Designing an antibody against a bacterial nucleotidyltransferase domain

The target is a nucleotidyltransferase domain-containing protein from Thiohalorhabdus denitrificans.

Target sequence: MVRTIASSPGQPIPERVQEVALLAAAAVREELGPGARVVWFGSWPRGQARPRSDLDLGVERDPAISPGELAKARERLEDLPTLYSVDLVDLGEAGPTLREEVEREGMAL

Starting antibody Fv: VH: QVQLVQSGAEVKKPGSSVKVSCKASGGSINYKGNSVSWVRQAPGQGLEWMGGIVFITGKTNYAQKFQGRVTITADESTSTAYMELSSLRSEDTAVYYCARTDIFTGVTVWGQGTTVTVSS VL: DIQMTQSPSSVSTSVGDRVTITCRASQDIMDELAWYQQKPGKAPKLLIYDADSLASGVPSRFSGSGSGTDFTLTISTLQPEDFATYYCQQDFSYPHTFGGGTKVDIK

In silico complex, binder last:
């Protein structure tokens, strides 16, 4: 199956992809509590995504997220019945390059 | 499997309102992973999107043609969505469909349709 | 609003023929396009979602292709039950507009 896509920076994000991202953020908050800050970053907010590109989510919380809590949040995301792969990164442990990307191009969920 | 059952046919006078119901069975209509749309079809015409509700945001969206005349709501306790169209006129004679979309999969199921006839 | 231009508006054809229906969006909608079949007196039935994903229970003679602005529904070998009207719909952004429809009639 061949898709022809003329991608350009800043291309609008489809409404359903935005809604999937919001549902994924809600699933993260079910595991980590309503105080977890969830940010969408990567190719979709950059305007460089292809159809079915992964969704990259960052999360941070005070107090810090334990490894067990992060694992449960990742399991919940894996259980979502969607074609999109949803990756979850703990922003509290992110390096400066990723933190800069999130601040520059991230979308709060 | 989710099935959508709509309320029965209605005959209305111009200037009145109609409220059509759409009840889900085999699942919830207002689960956050759902959206519900209303689509109408006048006799011999194509499909016309009227509006919808997205449950994760609670947001309703209406086609500009219907803005101000259409209200879409849902009742979680009865698993029922509603569409109300006011200030009816003969041009509103159509079959009105509800459609529920699973936001994760993009799969849409439709109700059987509700015929609304507006005549003096 | 995104306008969906569907062509042809009708086609006369025979059982066994290959049928191609096109849909053009007024702006890039990626793969956010669905195809529906409707028979007289019945609700529309989903055939294809996300441009090329076959809905459950839909025969493999139906296929969808395209992305961006140009999309195609193909019926590889028309069957008697395929005489119907076909609609595309974009779900990229609100309002979720439909194409004008293509009536597939027996020749």
């Amino acid at each position: 199956m061949v898709r022809t896509i003329a991608s350009s920076p800043g291309q609008p994000i489809p409404e359903r992809v935005q809604e999937v991202a919001l549902l994924a953020a809600a699933a993260v908050r079910e595991e980590l509590g309503p105080g977890a800050r969830v940010v969408w970053f990567g190719s979709w907010p950059r305007g460089q995504a292809r159809p079915r590109s992964d969704l990259d989510l960052g999360v941070e919380r005070d107090p810090a997220i334990s490894p067990g809590e992060l694992a449960k949040a990742r399991e919940r995301l894996e259980d979502l019945p969607t074609l999109y792969s949803v990756d979850l990164v703990d922003l509290g442990e992110a390096g400066p390059t990723l933190r800069e990307e999130v601040e520059r191009e991230g979308m709060a969920l | 499997q989710v099935q959508l059952v709509q309320s029965g046919a209605e005959v209305k006078k111009p200037g009145s309102s109609v409220k059509v119901s759409c009840k889900a069975s085999g699942g919830s209509i207002n689960y956050k992973g759902n959206s519900v749309s209303w689509v109408r079809q006048a006799p011999g015409q194509g499909l016309e999107w009227m509006g919808g509700i997205v449950f994760i945001t609670g947001k309703t969206n209406y086609a500009q043609k219907f803005q101000g005349r259409v209200t879409i709501t849902a009742d979680e306790s009865t698993s029922t969505a509603y569409m109300e169209l006011s200030s009816l006129r003969s041009e509103d004679t159509a079959v009105y469909y509800c459609a529920r979309t699973d936001i994760f999969t993009g799969v849409t199921v439709w109700g059987q349709g509700t015929t609304v006839t507006v005549s003096s | 609003d995104i306008q969906m231009t569907q062509s042809p508006s009708s086609v006369s054809t025979s059982v066994g023929d290959r049928v191609t229906i096109t849909c053009r969006a007024s702006q890039d909608i990626m793969d956010e396009l669905a195809w529906y079949q409707q028979k007289p007196g019945k609700a529309p039935k989903l055939l294809i979602y996300d441009a090329d994903s076959l809905a459950s229970g839909v025969p493999s003679r139906f296929s969808g292709s395209g992305s961006g602005t140009d999309f195609t529904l193909t019926i590889s070998t028309l069957q008697p039950e395929d005489f119907a009207t076909y609609y595309c719909q974009q779900d990229f952004s609100y309002p979720h507009t439909f194409g004008g429809g293509t009536k597939v009639d027996i020749k």

The site combines a helix carrying target E15, R16, E19, V20, L22 and L23 with loops around P14, R52 and P81. At the start, VH I103 and F104 in CDR-H3 lie against the helix, the latter also reaching target L80, P81 and T82, while acidic VL residues pair with target R16 and R52.

Numbering is sequential along each chain, and the parent is the best design so far. All structures and effects here come from comparing computed predictions, not from measurement.

1. Q: If VH G106H were built, would it bind better than the parent? A: Probably not; they are predicted to be about even. Histidine in CDR-H3 rests against target R16, which glycine only grazes, but VH F104 loses its backbone hydrogen bond to that arginine.

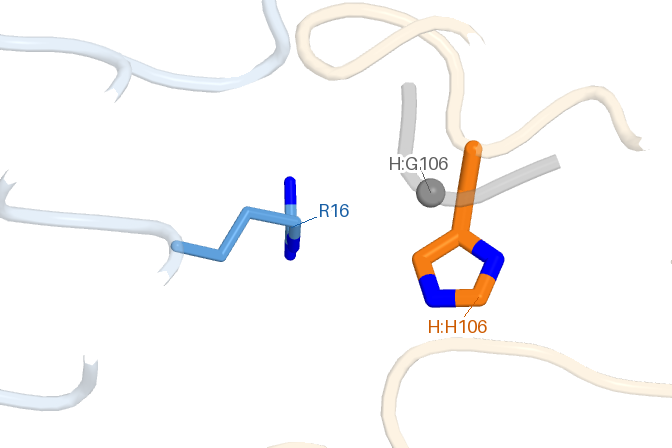
VH G106H beside target R16, with the old side chain gray, the new one orange and target residues blue. Here and below, any dashes link polar atoms that lie close in one sampled model; only those that persist from model to model count as bonds in the text.

2. Q: Would VL D52Y be preferred over the parent? A: No, their predicted binding is similar. This CDR-L2 position trades a salt bridge to target R52 for packing against it, suggesting that the charge is replaceable.

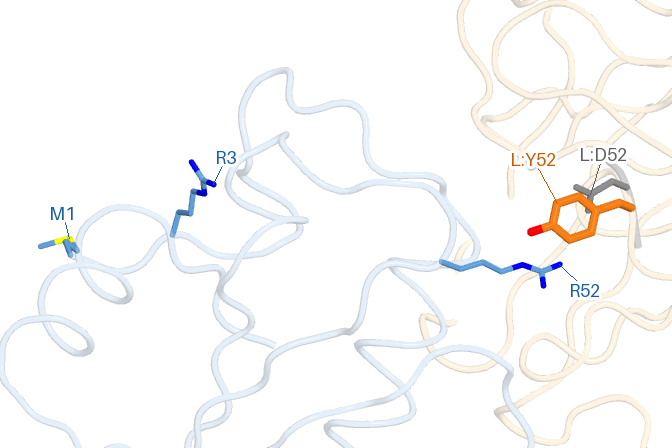
VL D52Y with target M1, R3 and R52.

3. Q: What does VH G33D/VL D52R do to the interaction? A: Nothing notable, by prediction. The CDR-H1 aspartate makes fuller contact with target L23, while the new arginine gives up the salt bridge to target R52 and finds no stable partner.

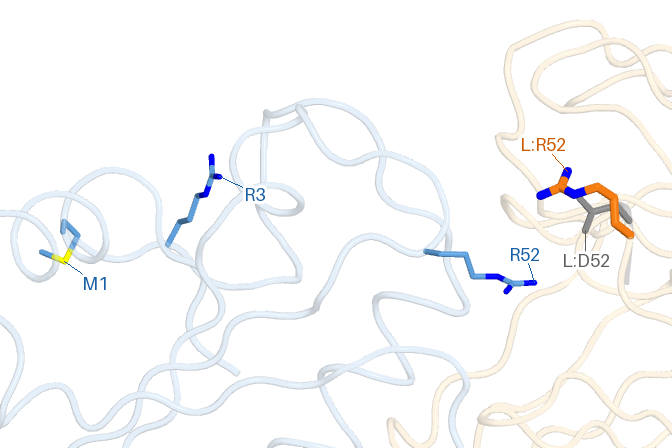
VL D52R with target M1, R3 and R52.

4. Q: Would a VH I103D variant beat the parent? A: Probably not; it is predicted to fall short. Isoleucine lies against target E19 and L23, whereas aspartate hydrogen-bonds to target T82 and the L83 backbone. The antibody shifts, and VH V54 and I56 lose their helix contacts. A charge seems poorly suited to this largely hydrophobic spot.

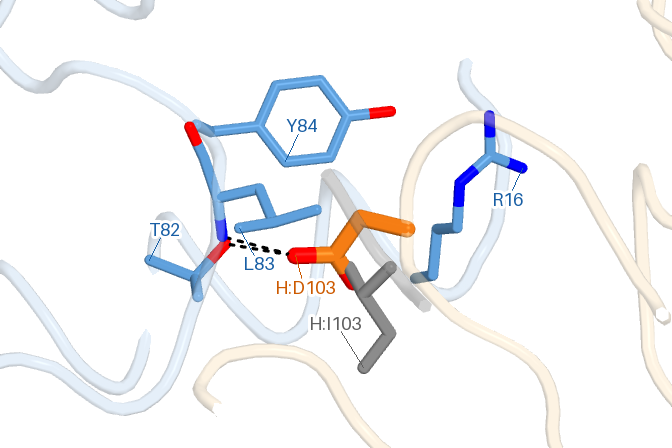
VH I103D with target R16, T82, L83 and Y84, the old binder overlaid on the new pose.

5. Q: Is VH G33V/VH I103F/VL S53W a better choice than the parent? A: No, the parent is predicted to bind far better. The variant has no reliable placement on the target, so its contacts cannot be read. Three larger side chains may crowd the interface, but none can be singled out.

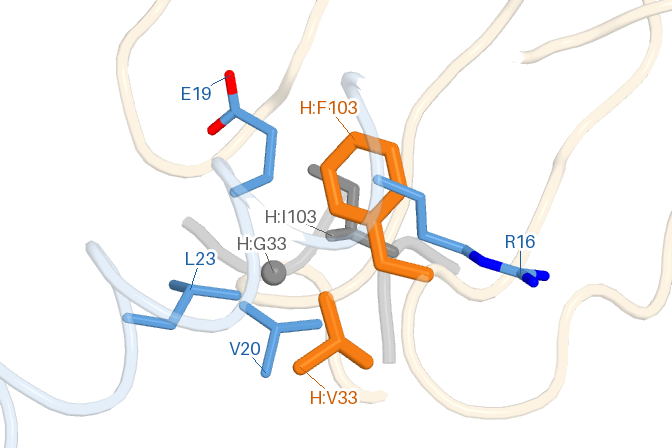
VH I103F/G33V with target R16, E19, V20 and L23.

6. Q: How does VH I103V/VH F104E/VL D31Y affect the interaction? A: It is predicted to loosen it greatly, leaving no dependable binding pose. Putting glutamate where phenylalanine meets target V20, L23 and L80 is a plausible cause, though the other mutations may contribute.

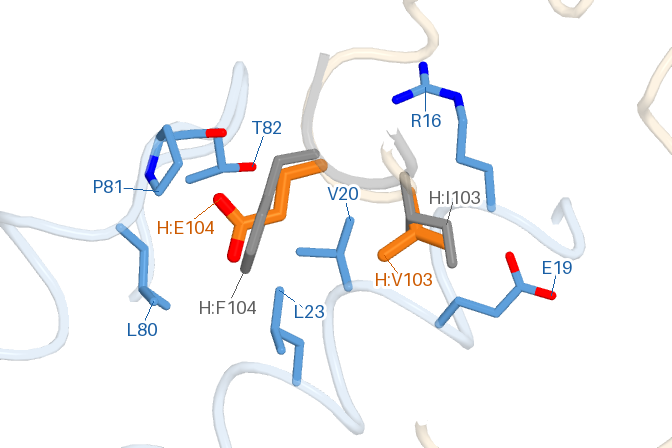
VH F104E/I103V with target residues including V20, L23 and L80.

7. Q: Assuming VH G106S/VL F92Y were made, would it outdo the parent? A: Probably not; expect a tie. Serine adds a hydrogen bond to target R16, and the CDR-L3 tyrosine adds one to the target P12 backbone. These may only repay the cost of taking polar groups out of water.

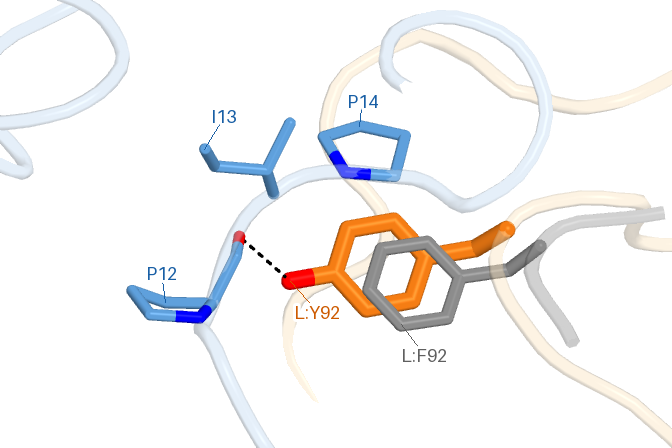
VL F92Y with target P12, I13 and P14.

8. Q: Would VH F104Y be preferred for engaging the target? A: Yes, it is predicted to bind better, and it becomes the parent. Tyrosine keeps the packing against target L23, L80, P81 and T82, loses V20, and gains a hydrogen bond to T82. That bond uses the tyrosine's backbone, so the benefit may come from how the loop sits.

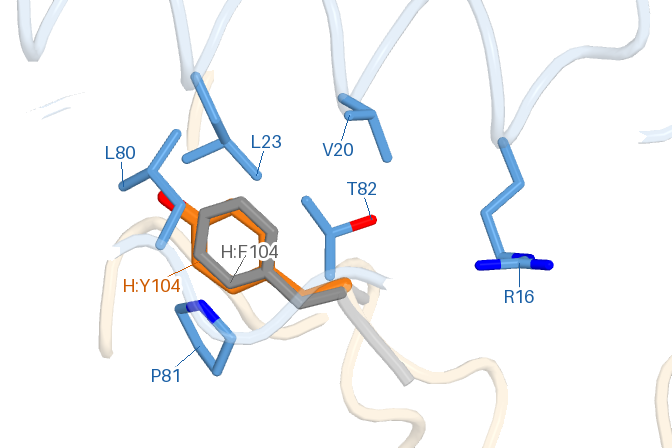
VH F104Y with target R16, V20, L23, L80, P81 and T82.

9. Q: What does VH T57L/VH G106Q/VL M30F do to binding? A: It weakens predicted binding sharply. Leucine gains contact with target L22 and glutamine with R16, but phenylalanine loses methionine's reach to target R50 and P51. The backbone hydrogen bonds from VH I103 and Y104 to the target also vanish, which may outweigh the gains.

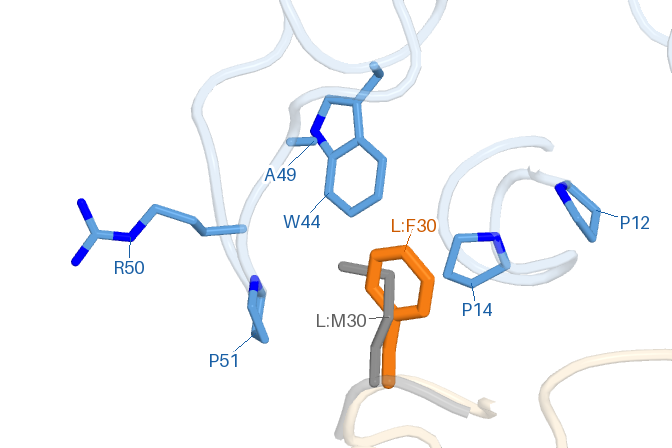
VL M30F with target residues including P14, W44, R50 and P51.

10. Q: If built, would VL Y94H beat the parent? A: Probably not; they are modelled as roughly equal. Tyrosine's hydrogen bond to target E19 gives way to bonds to target E15 from the new histidine and VL H96, apparently an even trade.

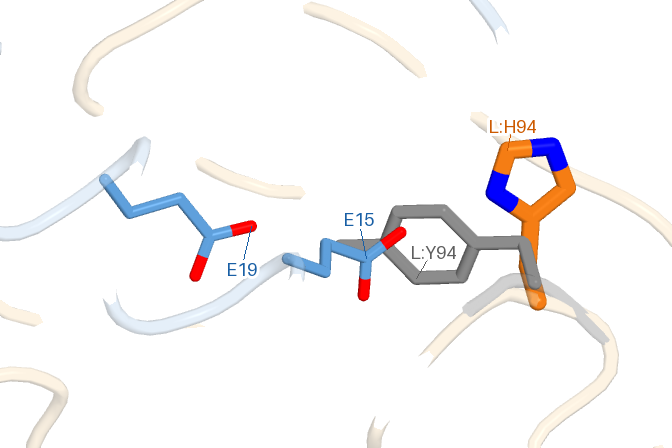
VL Y94H with target E15 and E19.

11. Q: Would VL E32Q/Y94S be favored over the parent? A: Yes, predicted binding improves, and both mutations carry forward. Serine hydrogen-bonds to target E15 through its backbone and side chain, and VL H96 joins in. Glutamine stays against target P14 but gives up the R16 salt bridge, and VH Y104 loses its backbone bond to that arginine. A closer fit around target E15 may explain the gain, though neither mutation is tested alone.

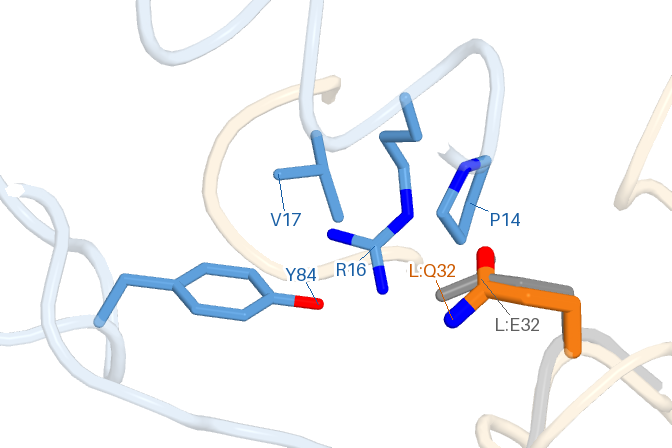
VL E32Q with target P14, R16, V17 and Y84.

12. Q: How does VL F92G change the interaction? A: Hardly at all; it is predicted to hold. Packing against target P12 and P14 disappears while the backbone hydrogen bond with target E15 survives, so the ring appears dispensable.

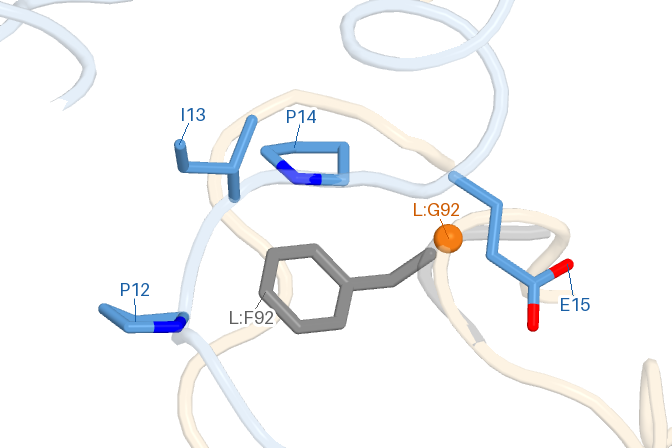
VL F92G with target P12, I13, P14 and E15.

13. Q: Would a VL S53E variant bind more tightly than the parent? A: Probably not; they are expected to be level. Glutamate replaces a hydrogen bond to target R52 with a salt bridge and touches target L83. With VL D52 already pairing with that arginine, another acid may add little.

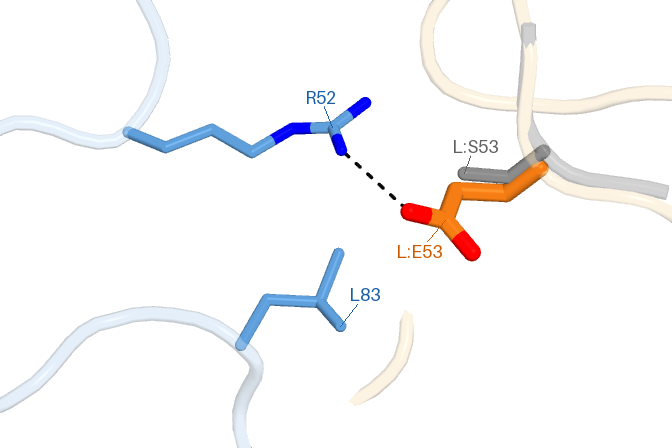
VL S53E with target R52 and L83.

14. Q: Is VL F92D preferable to the parent? A: No, neither has a clear predicted edge. Aspartate loses target P12 but keeps P14 and the backbone bond with E15. As with tyrosine and glycine, the main chain seems to matter more than the side chain.

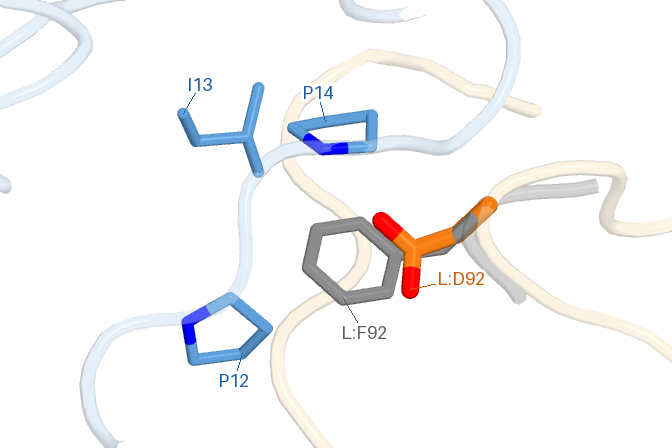
VL F92D with target P12, I13 and P14.

15. Q: What does VH T105Y/G106T do to the interaction? A: It loosens it greatly in the prediction. The new tyrosine leans on target R16, while the new threonine only brushes L83. VH Y104 leaves target L23 and L80, and VH I103 loses its backbone bond to R16. The added bulk may unseat CDR-H3, despite new hydrogen bonds from VH Y104.

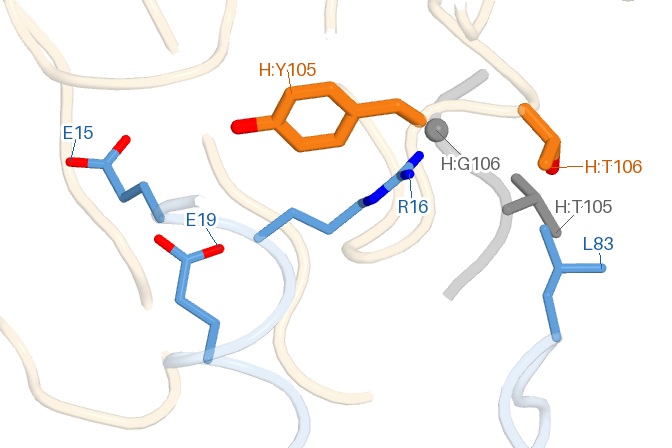
VH T105Y/G106T with target E15, R16, E19 and L83, the old binder overlaid on the new pose.

16. Q: Were VH G33N/I56P/I103S built, would it beat the parent? A: Probably not; it is predicted to fall far short. Both isoleucines cover the target helix around E19 and L23, and neither replacement does, while asparagine only skims target T82. The pose shifts and VH Y104 loses target L23 and L80, consistent with removing a hydrophobic anchor.

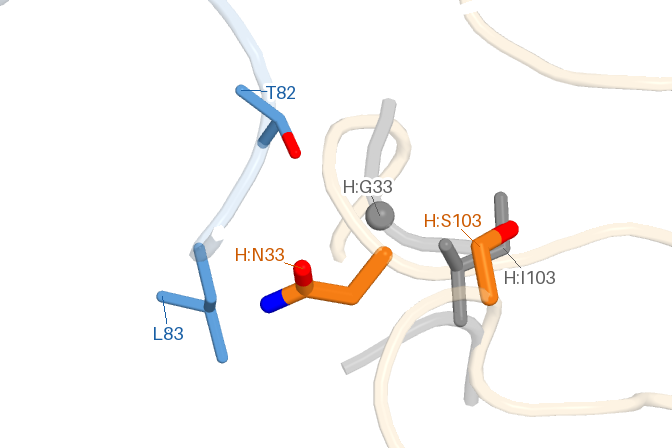
VH I103S/G33N with target T82 and L83, the old binder overlaid on the new pose.

17. Q: Would VH Y104N be chosen over the parent? A: No, the parent's computed binding is far better. Asparagine stays by target P81 and T82 but loses L23 and L80, and VH I103 loses its bond to target R16 and its contact with V20. A short polar side chain seems unable to fill this hydrophobic patch.

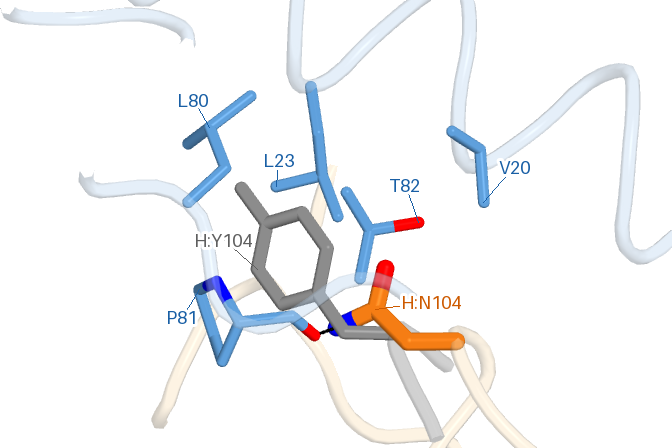
VH Y104N with target V20, L23, L80, P81 and T82.

18. Q: How does VH N30V/T60I/Y104L affect the interaction? A: It is predicted to tighten it, and all three mutations are kept. Leucine retains tyrosine's contacts and adds target V20, while VH T105 gains packing and a backbone hydrogen bond with target P81. VH positions 30 and 60 make no lasting target contact before or after, so leucine's fit is a plausible explanation, but its effect is not isolated.

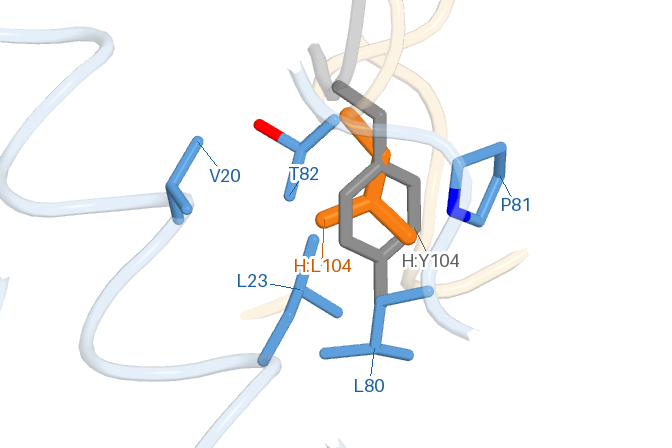
VH Y104L with target V20, L23, L80, P81 and T82.

The best design overall comes from round 18. It carries VH N30V/T60I/F104L and VL E32Q/Y94S relative to the start, and it is predicted to bind far better, with a confidently modelled interface.

Final sequence: VH: QVQLVQSGAEVKKPGSSVKVSCKASGGSIVYKGNSVSWVRQAPGQGLEWMGGIVFITGKINYAQKFQGRVTITADESTSTAYMELSSLRSEDTAVYYCARTDILTGVTVWGQGTTVTVSS VL: DIQMTQSPSSVSTSVGDRVTITCRASQDIMDQLAWYQQKPGKAPKLLIYDADSLASGVPSRFSGSGSGTDFTLTISTLQPEDFATYYCQQDFSSPHTFGGGTKVDIK

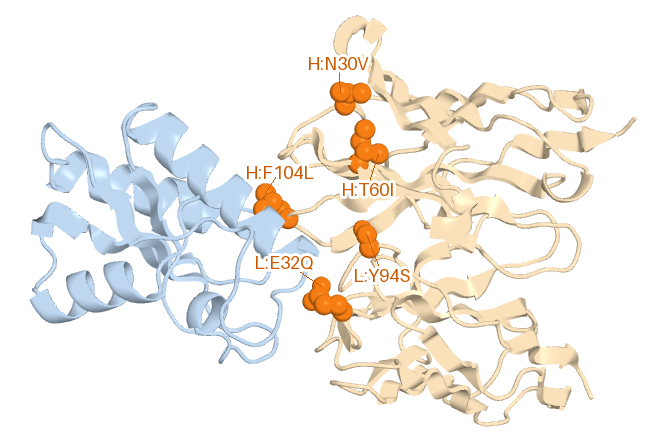
The final complex, with the target pale blue, the binder pale orange and side chains that differ from the start as orange spheres.

For this target, the predictions favor a hydrophobic CDR-H3 tip against target V20, L23 and L80. That means isoleucine at VH 103 and a sizeable, mostly nonpolar residue at VH 104, where tyrosine improves on phenylalanine and leucine features in the best design. Backbone hydrogen bonds to target R16, P81 and T82 appear to hold this loop in place, while VH V54 and I56 cover the neighboring helix surface.

In VL, the predictions favor a small polar serine at 94, facing target E15, together with neutral glutamine at 32. The best design also keeps VL M30 against target P14 and W44, and acidic VL D50 against R16, though neither is varied alone. VL 52, 53 and 92 tolerate quite different side chains without gain.

The predictions argue against short polar or charged residues at VH 103 and 104 and, less certainly, against enlarging VH 105 and 106 together. Extra contacts at the rim are not expected to make up for disturbing the hydrophobic center.